The target, a CBS domain-containing protein from Pseudonocardia, posed a mixed chemical problem. Its site combined a helical surface rich in leucine, valine and proline with an exposed strand edge and scattered charges, so a binder had to cover nonpolar side chains while providing partners for polar groups.

Target sequence: MTDHEVRLAARPETADDDPLVRTLMTRRLLGIVSGAPIPVALQLMADGVVRHLPVMDGDRCVALVGETDLLKSLVRRALTVADVCRPAPAVRPGDRRSTAAQVMAAAATDAVVVVDGDRLVGIVTATDLVRSLAAR

Starting minibinder, 72 residues: MKERIRPKKGLYSEEAKHALGSPEAFRRFLKESKKYIAGKVKLSDDDYYFLFKLWASAYASGKPEPEELDID

Predicted structure:
């Protein structure tokens, strides 16, 4: 590579243009059970400053509930998280940021869970993706 | 941290019924709930009262608190 080409190529082209999900995911999570009343779920979101709650059955994540869906459910007087929650689209910690974005887009959701085998290890939100892109 | 209206820990069947009948408890719940909800979805006062009843009954029944997951 010529000296001129090296200087042009020396613009910061990082090896992590598409970083691993495990490096950008949210790790500290608040979980909820499907039988939890809607106002309890909203209170947990408000207290924890989160907009998504993984729905747990023991150690397994079985669904995901978002703030928008909880708030919309209030008009129709839903009772529990089970009445509101959605299937949790999933990625693995070894997947790339682009895979998480593709899964999010395909499921028309703004969050996906991160699973290692059957174990929940994190969540990737649309905000996490934007924050990761901004850090370049 | 926002101030919240909730049954105190240890409230059980009879004490929970008193909380549900308390206009003061409902007014506090309504004030705090509106801070969070009113900018996001429009609810009637009857809708807020329904939420208050559901919230208070859940705590009065001794239902488990939400679970925090420490995933590291």
């Amino acid at each position: 590579m010529t000296d001129h080409e090296v200087r042009l190529a020396a613009r910061p082209e990082t090896a992590d243009d598409d970083p691993l999900v495990r490096t950008l995911m949210t790790r500290r999570l608040l979980g909820i059970v499907s039988g939890a009343p809607i106002p309890v779920a909203l209170q947990l979101m408000a207290d924890g400053v989160v907009r998504h709650l993984p729905v747990m059955d023991g150690d397994r994540c079985v669904a995901l509930v978002g703030e928008t869906d909880l708030l919309k459910s209030l008009v129709r007087r839903a009772l529990t998280v089970a009445d509101v929650c959605r299937p949790a689209p999933a990625v693995r910690p070894g997947d790339r940021r682009s895979t998480a974005a593709q899964v999010m887009a395909a499921a028309a959701t703004d969050a996906v869970v991160v699973v290692d085998g059957d174990r929940l290890v994190g969540i990737v939100t649309a905000t996490d993706l934007v924050r990761s892109l901004a850090a370049r | 941290m926002k101030e919240r209206i909730r049954p105190k820990k240890g409230l059980y069947s009879e004490e929970a019924k008193h909380a549900l009948g308390s206009p003061e408890a409902f007014r506090r719940f309504l004030k705090e709930s509106k801070k969070y909800i009113a900018g996001k979805v429009k609810l009637s006062d009857d809708d807020y009262y329904f939420l208050f009843k559901l919230w208070a009954s859940a705590y009065a029944s001794g239902k488990p608190e939400p679970e925090e997951l420490d995933i590291d």

The starting binder laid its second and third helices against the helical surface and paired its second strand with the target's strand edge. Each variant was compared with the template, the best design up to that point. All structures and outcomes were computed, and none was measured.

## Variant 1

On this prediction, glutamate 67 to leucine made binding stronger. In the binder's second strand, Glu67 had offered only a backbone hydrogen bond to target Gly31. Leucine kept that bond and also packed against target Gly31 and Met56, probably suiting this nonpolar patch better than a carboxylate. Binder Ile5 also reached target Asp59, and binder Lys8 met target Leu30 and Leu44, although some packing elsewhere was lost. This variant became the template.

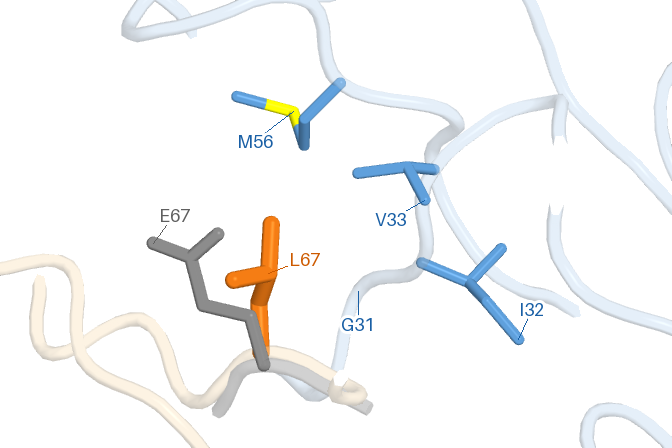
Glutamate 67 to leucine beside target Gly31, Ile32, Val33 and Met56, with the old side chain gray, the new one orange and target residues blue. Each close-up shows one of several predicted models, with close polar atoms joined by dashes; the discussion ignores those that don't recur across predictions.

## Variant 2

With glutamate 3 to leucine, aspartate 47 to glutamate and alanine 58 to valine, the modelled interface became far weaker. In the template, loop residue Glu3 lay against target Arg119, while in the third helix Asp47 formed a salt bridge with target Arg77 and Ala58 touched target Pro37. The variant could not be placed reliably on the target, and no single swap could be blamed from this result.

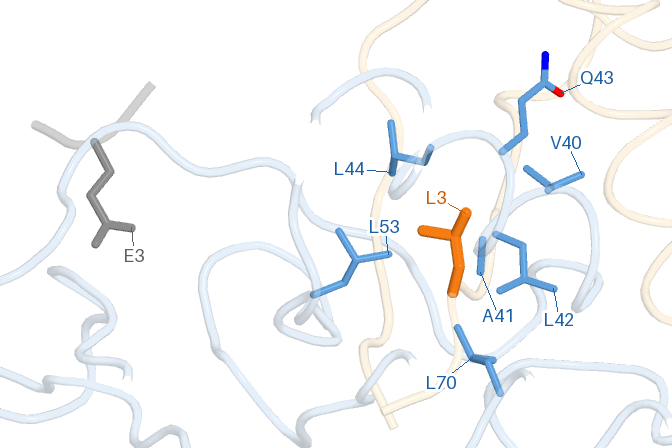
Glutamate 3 to leucine, overlaid on the template's pose, with target Val40 to Leu44.

## Variant 3

The leucine 67 to glutamine variant was expected to bind more weakly than the template. Glutamine preserved the backbone bond to target Gly31 but gave up the packing on Gly31 and Met56. Since a neutral amide also fell short of leucine, the earlier gain probably came from nonpolar contact rather than charge removal alone.

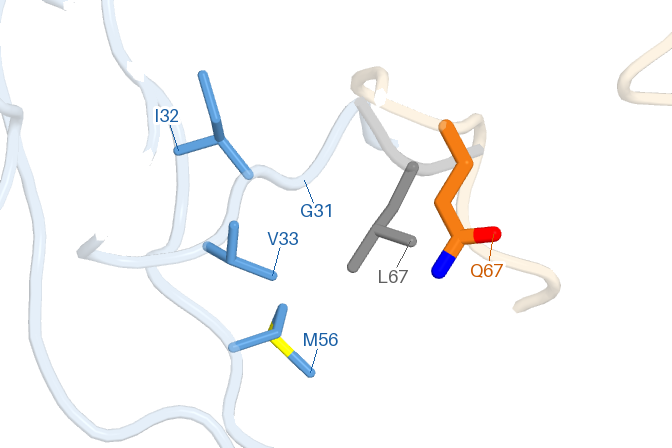
Leucine 67 to glutamine, with target Gly31, Ile32, Val33 and Met56.

## Variant 4

For this binder, aspartate 47 to asparagine was predicted to hinder binding. The third helix lost its salt bridge to target Arg77, and asparagine only grazed target Leu74, Val75 and Arg77. The two side chains are nearly the same size, which pointed to the negative charge as the useful feature.

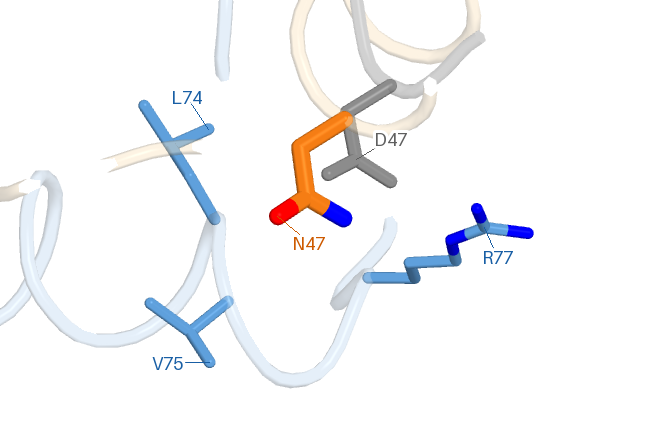
Aspartate 47 to asparagine, with target Leu74, Val75 and Arg77.

## Variant 5

Together, glutamate 3 to leucine, leucine 11 to proline and proline 66 to threonine made predicted binding far weaker. The original residues had touched target Arg119, Gln43 and Leu44, respectively, and no dependable bound arrangement remained. Suspicion fell on position 3, also changed in variant 2, although neither variant isolated it.

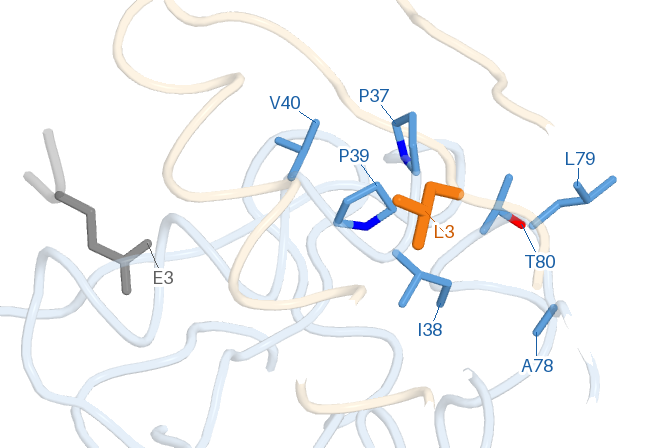
Glutamate 3 to leucine, overlaid on the template's pose, with target Pro37 to Val40 and Ala78 to Thr80.

## Variant 6

Under glutamate 3 to isoleucine alone, the computed interface became far weaker. The binder again had no well-defined position on the target. An acidic side chain may have suited the neighbourhood of target Arg119 better than a hydrophobic one, but Glu3 had shown only packing there, which did not explain so large a loss.

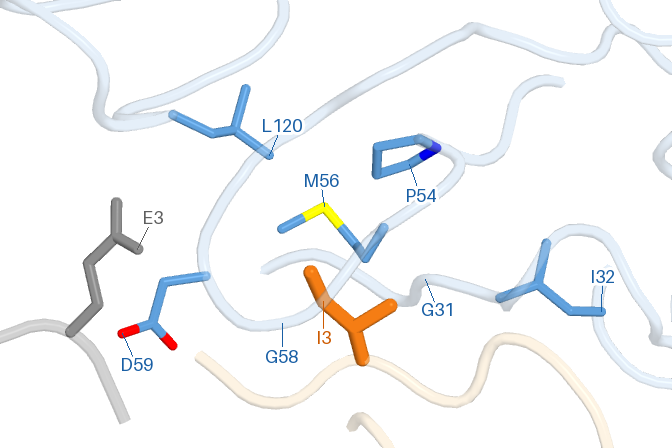
Glutamate 3 to isoleucine, overlaid on the template's pose, with target Gly31, Met56, Asp59 and Leu120.

## Variant 7

The variant combining isoleucine 5 to histidine, proline 66 to tryptophan and leucine 67 to asparagine was expected to bind more weakly. In the binder's first strand, histidine lost the contact with target Asp59. In the second, tryptophan added target Ile32 and Val40 to the existing Leu44 contact, whereas asparagine kept only the backbone bond to target Gly31. That echoed glutamine at position 67, but the swaps' effects could not be separated.

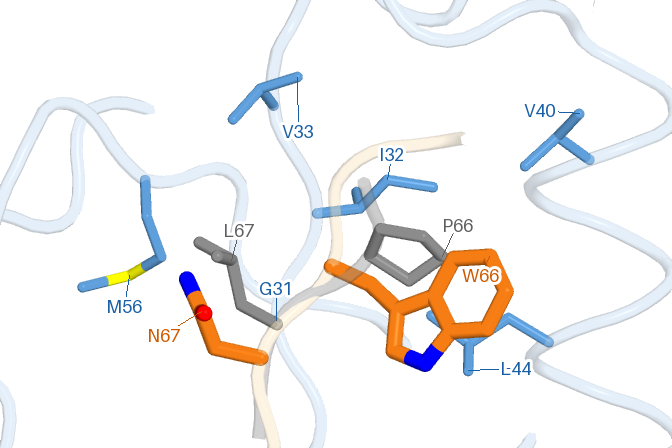
Leucine 67 to asparagine and proline 66 to tryptophan, with target Gly31, Ile32, Val40, Leu44 and Met56.

## Variant 8

Glutamate 65 to glycine helped predicted binding greatly. Glu65, in the loop just before the binder's second strand, had made no lasting contact, whereas glycine formed a backbone hydrogen bond with target Val33. Glycine can adopt backbone angles that other residues disfavor, which may have let the strand pairing extend. Binder Trp55 and Pro66 also gained packing on target Val40, though binder Tyr59 lost its hydrogen bond to target Gln43. This variant became the template.

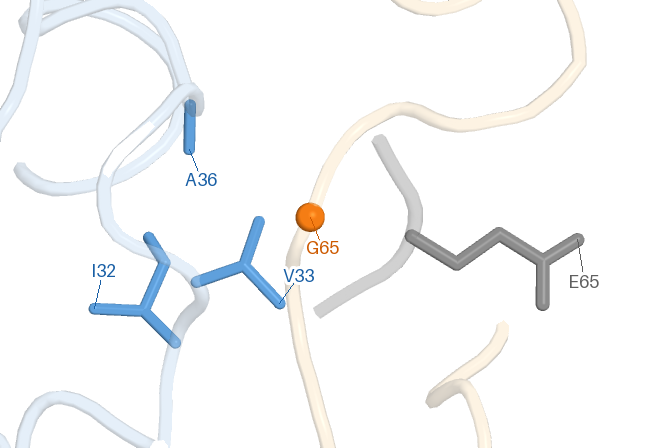
Glutamate 65 to glycine, with target Ile32, Val33 and Ala36.

## Variant 9

On this prediction, glycine 10 to leucine, leucine 11 to proline and isoleucine 71 to phenylalanine made binding stronger. All three sat in binder loops. Where Gly10 had lacked a stable contact, leucine lay against target Gln43, Leu44 and Asp47. Leu11 had only brushed target Asp47, while proline packed against it and made a backbone hydrogen bond to target Gln43. Phenylalanine retained the packing on target Leu120 and Val121 and added a backbone bond to target Arg27. No swap could be credited alone, and all three passed into the template.

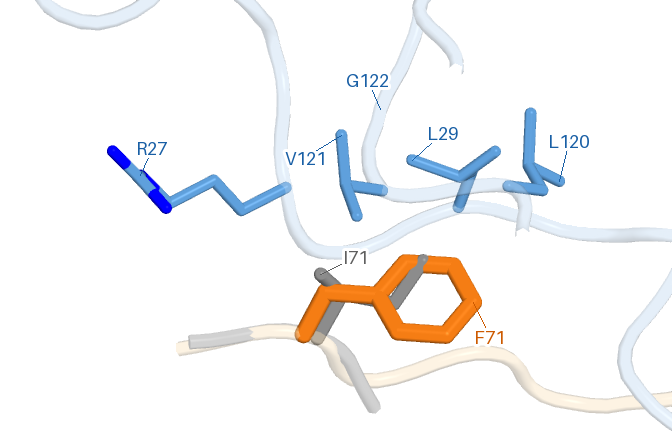
Isoleucine 71 to phenylalanine, with target Arg27, Leu29, Leu120 and Val121.

## Variant 10

Under leucine 54 to histidine, the modelled interface became far weaker. From the third helix, leucine had spanned target Pro39 and Leu79, but histidine reached only Leu79. Distant contacts shifted too, with binder Leu10 and Pro11 leaving target Asp47. A flat, polar ring probably fitted this nonpolar surface poorly and disturbed the binder's seating.

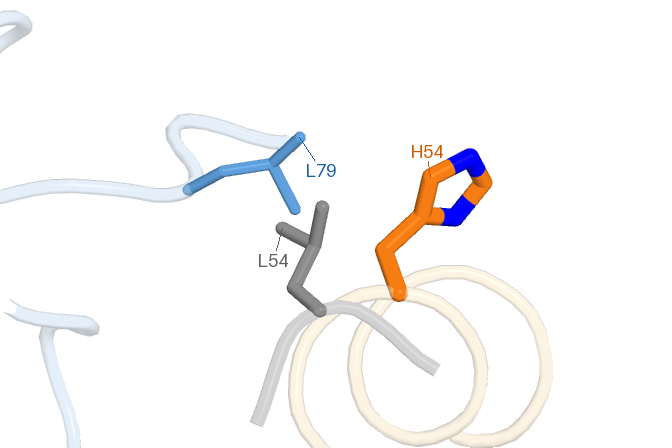
Leucine 54 to histidine beside target Leu79, with the template overlaid on the variant's pose.

## Variant 11

The variant carrying leucine 51 to valine, leucine 67 to alanine and aspartate 72 to glutamate was expected to bind far more weakly. Binder Leu51 had covered target Pro39 and Leu74, binder Leu67 had covered target Gly31, Ile32 and Met56, and the terminal Asp72 had touched target Arg28. No trustworthy complex emerged. Shortening both leucines plausibly removed important nonpolar contact.

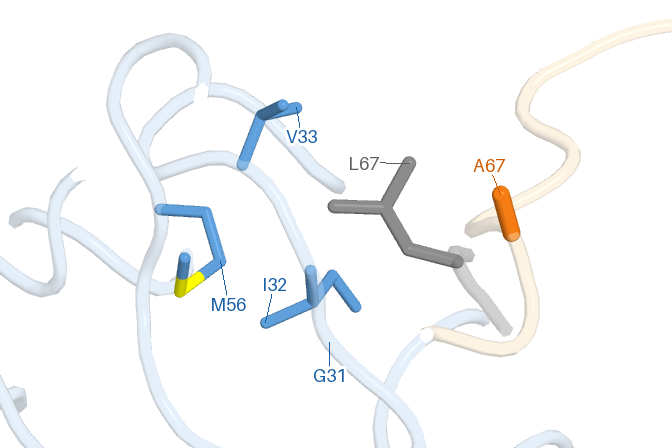
Leucine 67 to alanine, with target Gly31, Ile32, Val33 and Met56.

## Variant 12

Leucine 67 to tyrosine severely hindered predicted binding. Tyrosine touched target Val33 but lost both leucine's packing and the backbone bond to target Gly31, which even glutamine and asparagine had kept. Binder Lys8 and Leu10 also lost contacts. The ring was probably too bulky for the strands to pair as before.

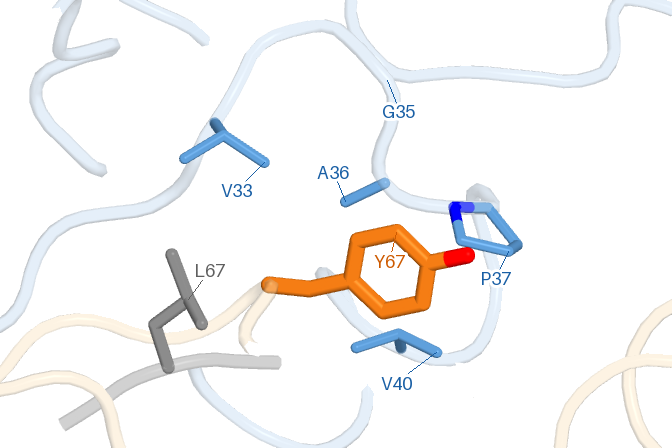
Leucine 67 to tyrosine near target Val33, Ala36 and Val40, with the template overlaid on the variant's pose.

## Variant 13

Phenylalanine 50 to aspartate left predicted binding about the same. The ring, on the third helix, had rested on target Arg77 and Leu79, and aspartate instead formed a salt bridge with that arginine. Charge pairing apparently compensated for lost packing, and the template was retained.

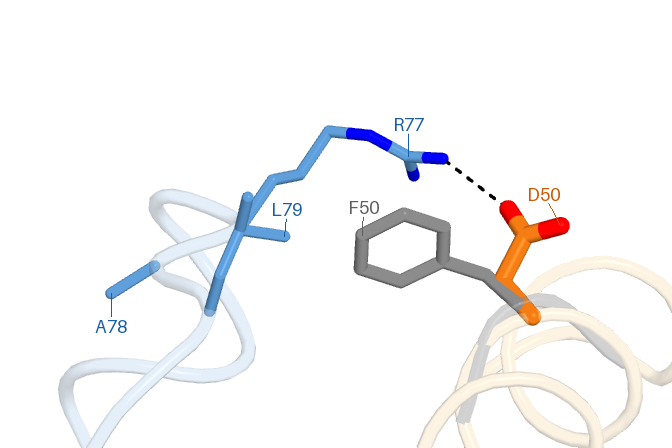
Phenylalanine 50 to aspartate, with target Arg77, Ala78 and Leu79.

## Variant 14

Under lysine 40 to arginine, the computed interface became neither appreciably stronger nor weaker. At this loop position, both residues formed a salt bridge with target Glu67 and leaned on target Leu71. Either long, positive side chain seemed adequate, and lysine stayed.

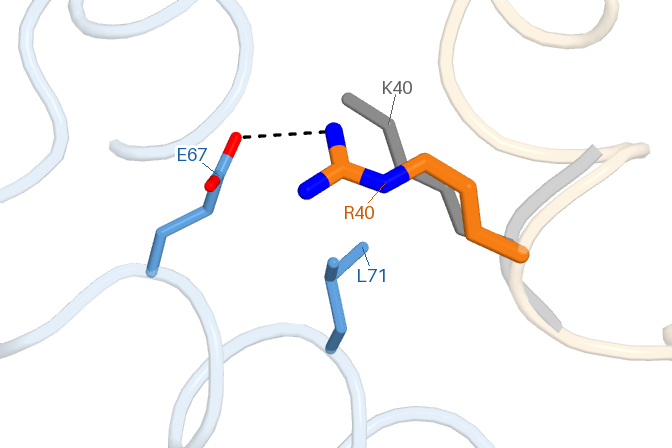
Lysine 40 to arginine, with target Glu67 and Leu71.

## Variant 15

The variant with aspartate 46 to valine, aspartate 47 to tyrosine and tyrosine 59 to phenylalanine was expected to bind far more weakly. In the template's third helix, Asp46 held target Arg77 through a backbone hydrogen bond and Asp47 through a salt bridge, while Tyr59 hydrogen-bonded to target Gln43. The variant's placement was too uncertain to assign contacts. Losing the charge at position 47 probably contributed, as in variant 4, but each swap's share was unknown.

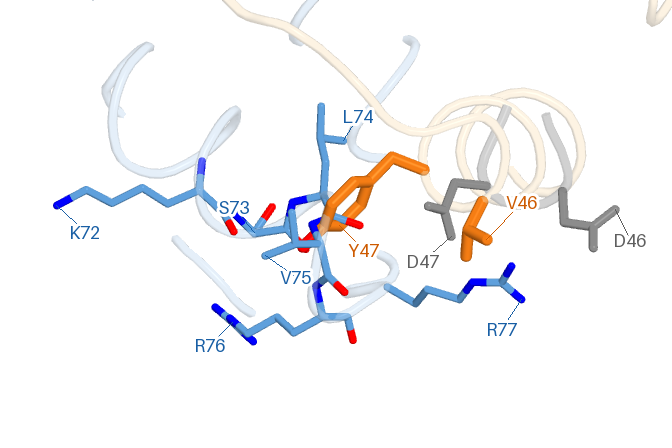
Aspartate 47 to tyrosine and aspartate 46 to valine, overlaid on the template's pose, with target Lys72 to Arg77.

## Variant 16

Aspartate 72 to glutamate was roughly neutral for predicted binding. The binder's last residue left target Arg28 and only skimmed target Arg27, suggesting a tolerant chain end. The loss in variant 11 therefore more likely arose from one or both leucine swaps. The template was unchanged.

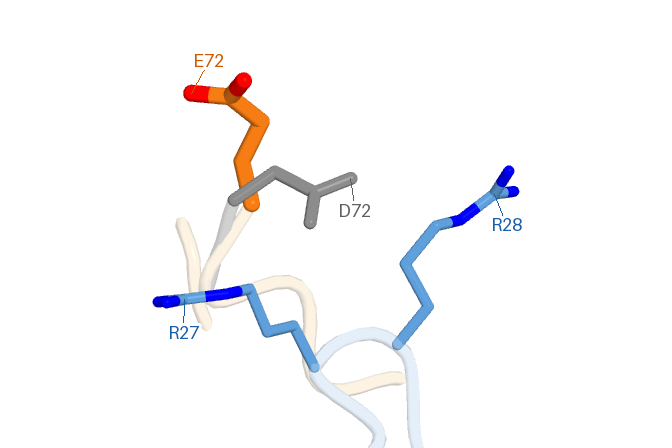
Aspartate 72 to glutamate, with target Arg27 and Arg28.

## What the predictions favored

Variant 9 was the best design, with a confidently modelled interface and far stronger predicted binding than the start. It carried the new residues Leu10, Pro11, Gly65, Leu67 and Phe71.

Final sequence: MKERIRPKKLPYSEEAKHALGSPEAFRRFLKESKKYIAGKVKLSDDDYYFLFKLWASAYASGKPGPLELDFD

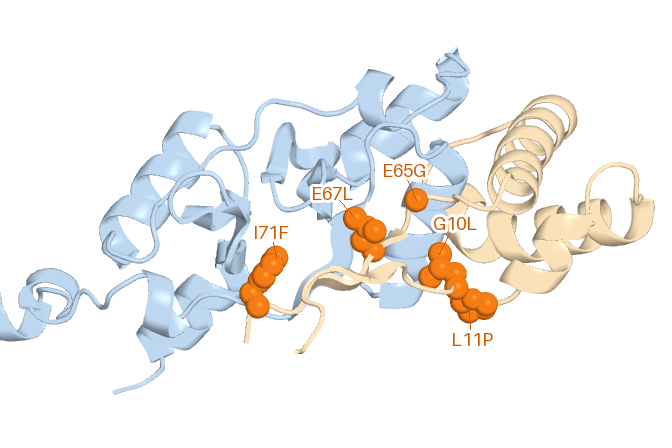
The final complex, with the target pale blue, the binder pale orange and side chains that differ from the start as orange spheres.

Along the target's edge from Arg27 to Val33, the predictions favored backbone pairing through binder positions 65, 67, 69 and 71, with glycine at 65 and a medium-sized aliphatic side chain at 67. Binder Leu10, Pro11 and Phe71 were favored as a group.

On the helical surface, they favored leucine at binder position 54, within a nonpolar face that included Leu51 and Trp55, neither tested alone. Complementary charges bordered it: aspartate at binder position 47 for target Arg77, and lysine or arginine at 40 for target Glu67. Binder position 50 accepted phenylalanine or aspartate, and 72 either acid.

The binder swaps to avoid, on these predictions, were polar residues or bulky tyrosine at 67, histidine at 54, loss of the charge at 47, and aliphatic replacements for Glu3.